# Minibinder mutations against a DUF2218 domain-containing protein

The target is a DUF2218 domain-containing protein from Alphaproteobacteria.

Target sequence: MTETLTYQTGTFTTDHASKYLQQLCKHFAHKIEVEYDPSSARMALPTGPATLAADGDRLTARISGADDAALDRARHIIDDHLKRFAHRENFEAMDWQAA

Starting binder sequence: GKEKFLKDFDKEVKKGKKEKKKKKVSKTLIEGNNEVTFTFDFKKKILKVRKIEYDPNGGGLPPKEYEDEFDDFEPDDVKKISAQMIHDIFMSPV

The two are predicted to dock like this:
Amino acid sequence: MTETLTYQTGTFTTDHASKYLQQLCKHFAHKIEVEYDPSSARMALPTGPATLAADGDRLTARISGADDAALDRARHIIDDHLKRFAHRENFEAMDWQAA
Amino acid sequence: GKEKFLKDFDKEVKKGKKEKKKKKVSKTLIEGNNEVTFTFDFKKKILKVRKIEYDPNGGGLPPKEYEDEFDDFEPDDVKKISAQMIHDIFMSPV
């Protein structure tokens, strides 16, 4: 049995994609290993490696986990923090898709 | 503690909303090795949350600090986000 990470990708359409990427990274950098610039990020979430990308009006998160419970936690980590930073846009959750 | 801090900060935000010339309100909570300061700017509609974590062993390690900033908040929205941030700071690993 090989250990395999599974992946999901979330998207959020917003004029503030780079701003939210940087806010998320600044926040997470105090707790985990993060490397980022205004358009991209790599984060060592406790659930598995994750990346963010800001491209025009699209913020994308790619999360990983060993099982669905890990992916669920990663989704909630991203979604709950975006609710706070994107409060004015009434953000509730990214549009999460397999891979 | 945390509950009194949240009530007092909300009271200051509501008081500052009524005073119209108030620019900012700020309060600090010290609990254990953590110093947490909430500042709300009425004109900019920004809530800043600053945390300083002191070395629990009293050694020579420098304090760890960070700051989160939340914009586009009205005074009436500040209570909810403040409660969420206190929970995250003291009850959540991430």

All structures shown here, and the effect of every mutation, are computed predictions rather than measurements.

## Helix 2 of the binder

The mutation D77E, in the binder's second helix, is predicted to be advantageous, and this mutant becomes the current lead. Aspartate and glutamate both just graze target H87, so the contacts do not explain the gain. Glutamate carries the same charge on a side chain one methylene longer, and that reach may be useful.

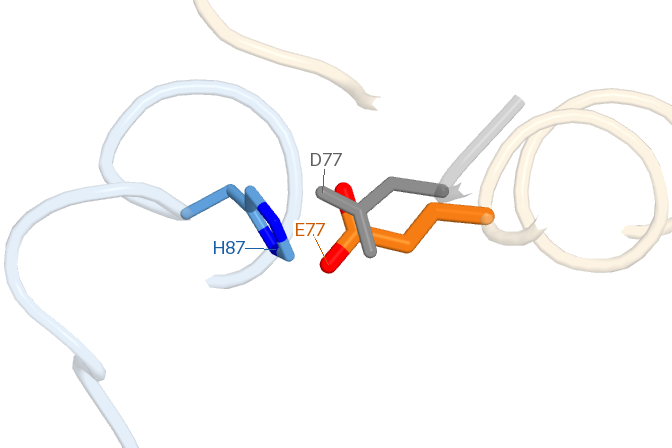
Binder mutation D77E beside target H87, with the old side chain in gray, the new one in orange and target residues in blue. Here and below, any dashes link polar atoms that lie close in one sampled model; the text goes by what most predictions agree on, which may be fewer bonds.

Adding I89Y, further along the same helix, gives a mutant that ranks higher. The isoleucine has no consistent partner, whereas the tyrosine lies against target H27 and H30. An aromatic ring suits flat histidine side chains, which probably explains the benefit. Elsewhere, binder D71 gains a backbone hydrogen bond with target H87, while binder Q84 and M85 ease away from target R84. The current lead now carries D77E and I89Y.

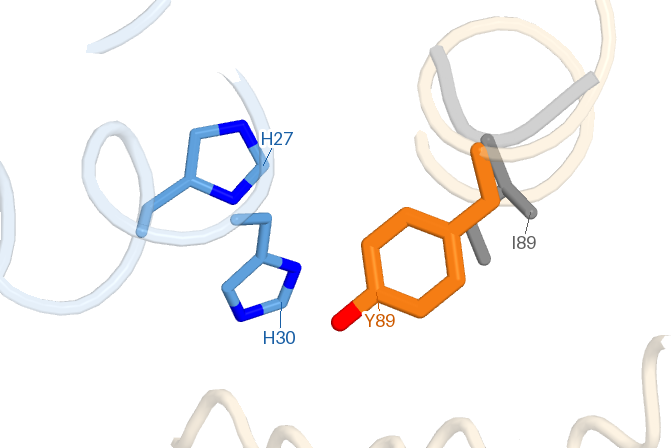
Binder mutation I89Y with target H27 and H30.

The reversion E77D ranks lower. In the current lead, binder E77 forms a salt bridge with target R88, but the shorter aspartate holds no lasting contact with the target. Binder Q84 returns to target R84 without making up the difference. Since the charge is unchanged, length seems to matter here, and E77 stays.

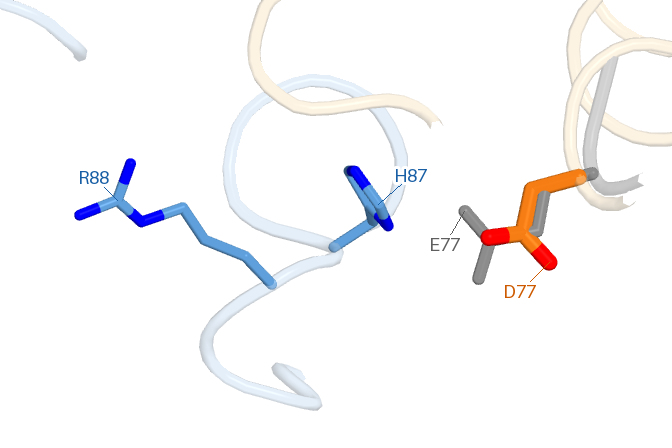
Binder mutation E77D with target H87 and R88.

M85F is predicted to be strongly damaging. The binder's methionine only brushes target H27 and R84, and phenylalanine sits more firmly against R84. However, binder D88, a helical turn away, loses its hydrogen bonds to target H27 and H81 and its salt bridge to target K31. The rigid ring appears to gain its own contact at the expense of this polar network.

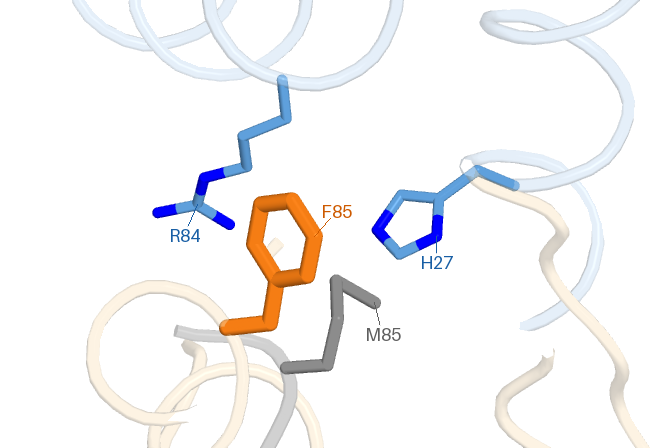
Binder mutation M85F with target H27 and R84.

With M85W at the same position, the mutant ranks far lower than the current lead. Tryptophan finds no stable partner on the target. Binder Y89 also comes away from target H27 and H30, and binder E69 loses its backbone hydrogen bond with target Q23. Both aromatic replacements disturb other contacts, suggesting that this site suits a slimmer, flexible side chain. M85 is retained.

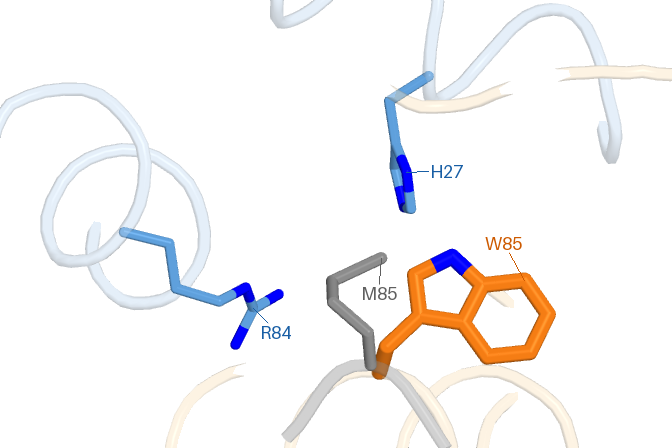
Binder mutation M85W with target H27 and R84.

Y89M is predicted to be damaging. Methionine gives up the tyrosine's contacts with target H27 and H30 and makes only a glancing one with target K31. Neither it nor the original isoleucine engages the histidine pair, so hydrophobic character alone seems insufficient. The current lead keeps Y89.

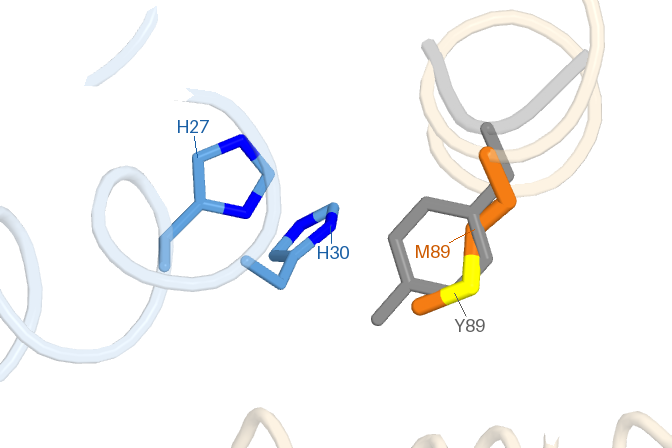
Binder mutation Y89M with target H27 and H30.

The double mutant E77D with I81W ranks lower. Binder I81 rests against target R84, and tryptophan extends that contact to target K83 and H87, while D77 gives up the salt bridge to target R88. Binder M85 and V94 gain contacts, but binder D72 loses its own bridge to target R88, and binder E69 and D88 lose hydrogen bonds to target Q23 and H27, respectively. Because E77D ranks lower by itself, the effect of the tryptophan is uncertain. Neither mutation is kept.

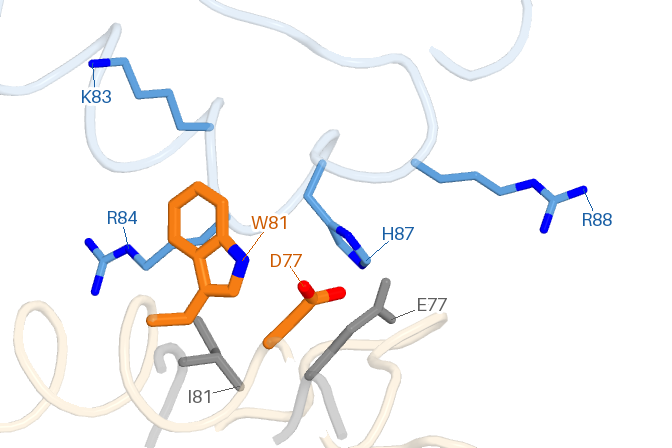
Binder mutations I81W and E77D with target K83, R84, H87 and R88.

## Strand 4 and its connection to helix 2

Together, E69F in strand 4 and D72L in the following loop are predicted to be severely damaging. In the current lead, binder E69 makes a backbone hydrogen bond with target Q23. Binder D72 makes backbone hydrogen bonds with target H87 and R88, and also lies against R88 and pairs with its charge. The mutant cannot be placed reliably on the target, so its contacts are unknown. Trading acids for hydrophobic residues may suit this basic surface poorly, but neither mutation can be singled out.

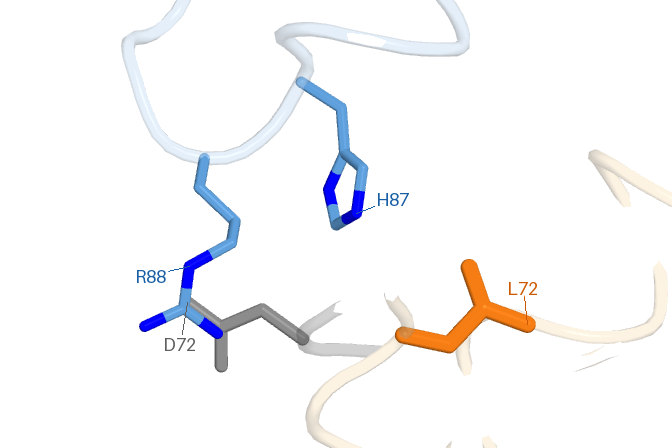
Binder mutation D72L with target H87 and R88.

E69D is predicted to be tolerated, ranking about level with the current lead. Both acids make the backbone hydrogen bond with target Q23. A main-chain interaction need not depend on side-chain length, which plausibly explains the lack of change. The current lead retains E69.

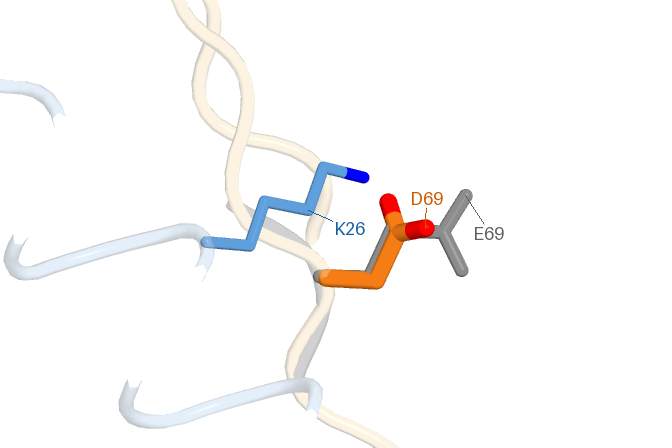
Binder mutation E69D with target K26.

One position earlier in the strand, D68Y ranks far lower. Binder D68 nestles against target H27 and hydrogen bonds to it, whereas the tyrosine mutant has no dependable modelled arrangement on the target. A small carboxylate is a good partner for a histidine NH, and a bulky ring may be unable to fit or to reproduce that bond. D68 stays.

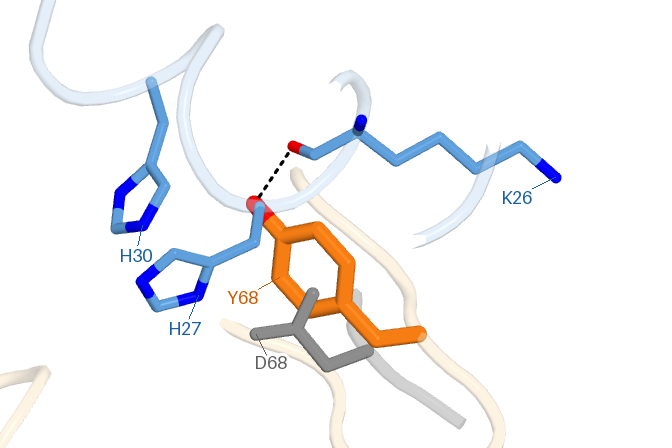
Binder mutation D68Y with target K26, H27 and H30.

The loop mutation E74D is predicted to be highly damaging and is not kept. Either acid only skims target R88, so the direct contact offers no explanation. Further away, binder E69 and S92 lose their backbone hydrogen bonds with target Q23 and K31, respectively, and binder Y89 leaves target H30, although binder M85 settles against target R84. The shorter side chain may alter the loop and with it the seating of the whole binder.

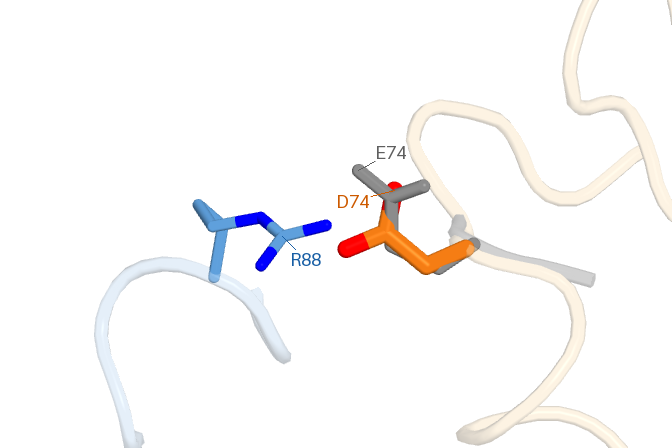
Binder mutation E74D with target R88.

Combining D72P with E77D yields a mutant that ranks far lower. Both original binder residues form salt bridges with target R88, and after the change the predicted complex is too uncertain for contacts to be read. Proline lacks a backbone NH and restricts the main chain, so it could disrupt the backbone hydrogen bonds at position 72. Its share is not isolated from that of E77D, however, and both are dropped.

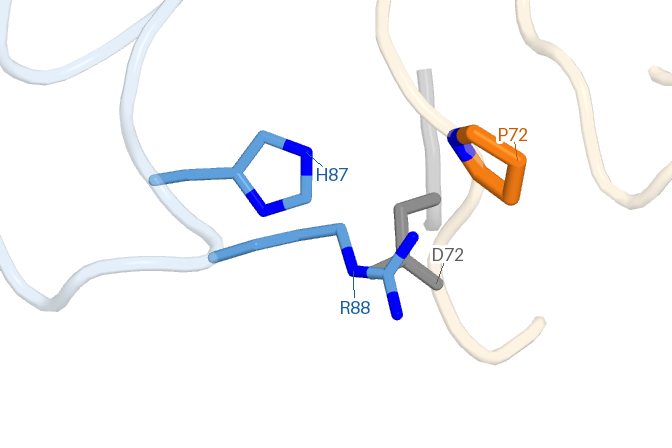
Binder mutation D72P with target H87 and R88.

E77K, a charge reversal in helix 2, is predicted to be very damaging. The glutamate's salt bridge with target R88 is no longer possible, and no convincing placement of the binder emerges. Repulsion between lysine and that arginine is a likely cause. Taken with the aspartate results, this suggests that both charge and reach count at binder position 77, which remains glutamate.

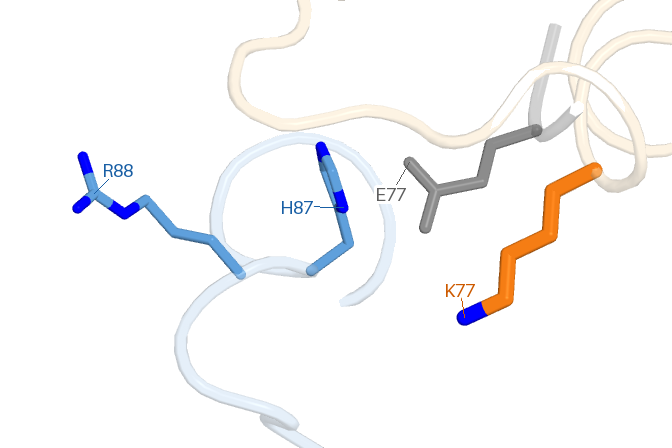
Binder mutation E77K with target H87 and R88.

Back in the loop, F73S ranks far lower. The binder's phenylalanine leans on target H87, which serine hardly reaches. Binder I81 also loses contact with target R84, even as binder Q84 and M85 move against it. The ring probably both covers the histidine and helps position the adjoining helix, and the current lead keeps it.

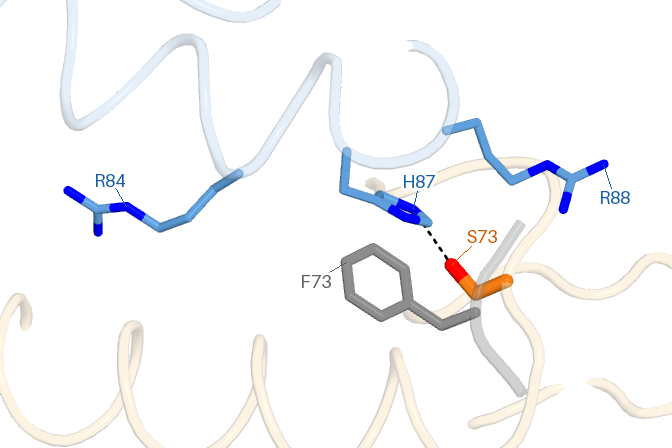
Binder mutation F73S with target R84, H87 and R88.

The pairing of K51R in strand 3 with D72N in the loop is predicted to be advantageous. Binder K51 has no regular target contact, while R51 lightly touches target H30. Binder N72 still lies against target R88, but without the aspartate's salt bridge or backbone hydrogen bonds. Binder E77 exchanges its bridge to target R88 for a hydrogen bond to target H87, binder D71 loses its backbone bond to H87, and binder Q84 and M85 close in on target R84.

The salt bridges to target R88 thus appear dispensable in this setting, perhaps offset by the closer fit around target R84. Neither mutation is tested alone, so the credit belongs to the pair, and both join the current lead.

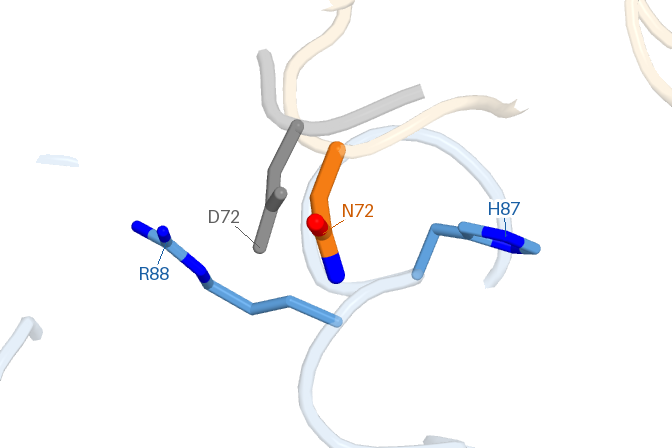
Binder mutation D72N with target H87 and R88.

## The middle of helix 2 and the C-terminal loop

I81S is predicted to be strongly damaging relative to this new lead. Binder I81 sits against target R84, while serine makes no persistent contact. Along the helix, binder E77 loses its hydrogen bond to target H87, binder M85 leaves target R84, and binder D88 loses its bridge to target K31. New contacts from binder N72 and D88 do not compensate. Nonpolar bulk against the arginine's long side chain probably helps seat the helix, and I81 is kept.

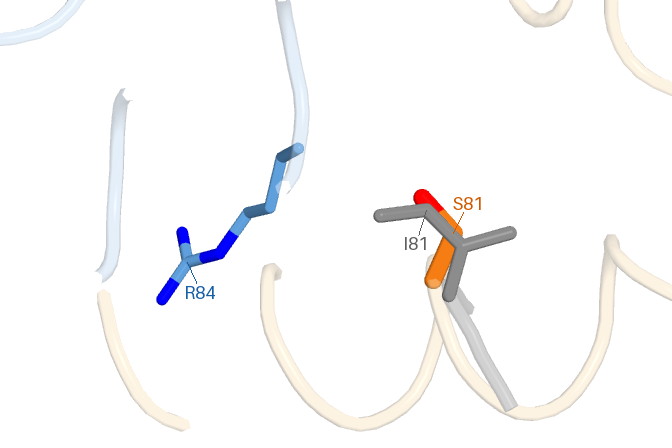
Binder mutation I81S with target R84.

Near the binder's C terminus, P93E ranks lower. Proline has only a marginal contact with target K31, and glutamate instead rests on target P46. Binder D68 and N72 gain hydrogen bonds, and binder M85 shifts from target R84 to H27. Meanwhile, binder D88 loses its salt bridge to target K31 and binder Y89 leaves target H27. Proline's rigidity may help hold the end of the helix in place, and the mutation is not carried forward.

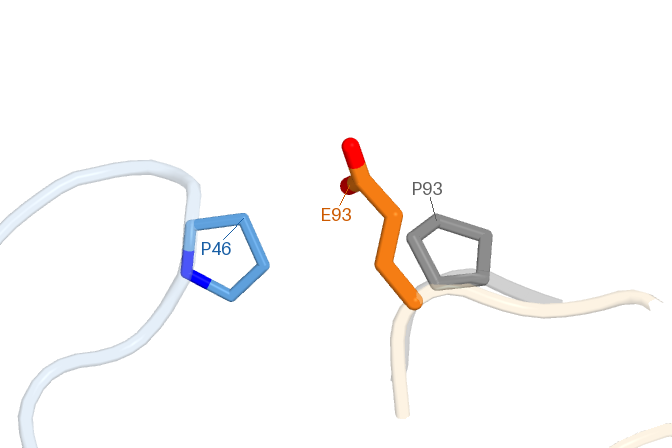
Binder mutation P93E with target P46.

## The complete interface

The best design overall carries K51R, D72N, D77E and I89Y. It ranks far higher than the starting binder, and its interface is predicted with confidence.

Final binder sequence: GKEKFLKDFDKEVKKGKKEKKKKKVSKTLIEGNNEVTFTFDFKKKILKVRRIEYDPNGGGLPPKEYEDEFDNFEPDEVKKISAQMIHDYFMSPV

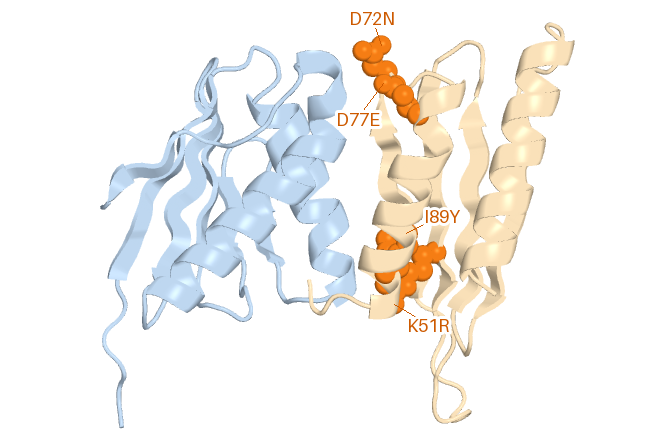
The whole final complex, with the target in pale blue, the binder in pale orange and side chains that differ from the start as orange spheres.

The target offers a mostly helical surface rich in histidine, lysine and arginine, and the predictions favor meeting it with well-placed acids and aromatic rings. On binder strand 4, they favor a small acid at position 68 for target H27, while position 69 bonds through the backbone and accepts either acid. Binder Y66 covers target H30, binder F70 lies on target R84 and F85, and binder D71 pairs with target K19, though none of these three is varied. In the following loop, the preferred residues are an aromatic at 73 for target H87, glutamate at 74, and asparagine at 72 when accompanied by R51.

On binder helix 2, the predictions favor a long acid at 77 near target H87 and R88, nonaromatic hydrophobic side chains at 81 and 85 against target R84, and an aromatic ring at 89 across target H27 and H30. Binder D88, also never varied, links target H27, K31, H81 and R84, and several lower-ranking mutants disturb its bonds. In the binder's tail, proline is preferred to glutamate at 93. Its neighbors S92 and V94 make backbone hydrogen bonds with target K31, and V94 rests among target F28, P46 and I77.

The predictions argue against aromatic bulk at binder positions 68 and 85, serine at 73 or 81, shorter acids at 74 or 77, and lysine at 77. Above all, they favor mutations that fit with the rest of the interface, since a side chain can gain a contact of its own while the design as a whole ranks lower.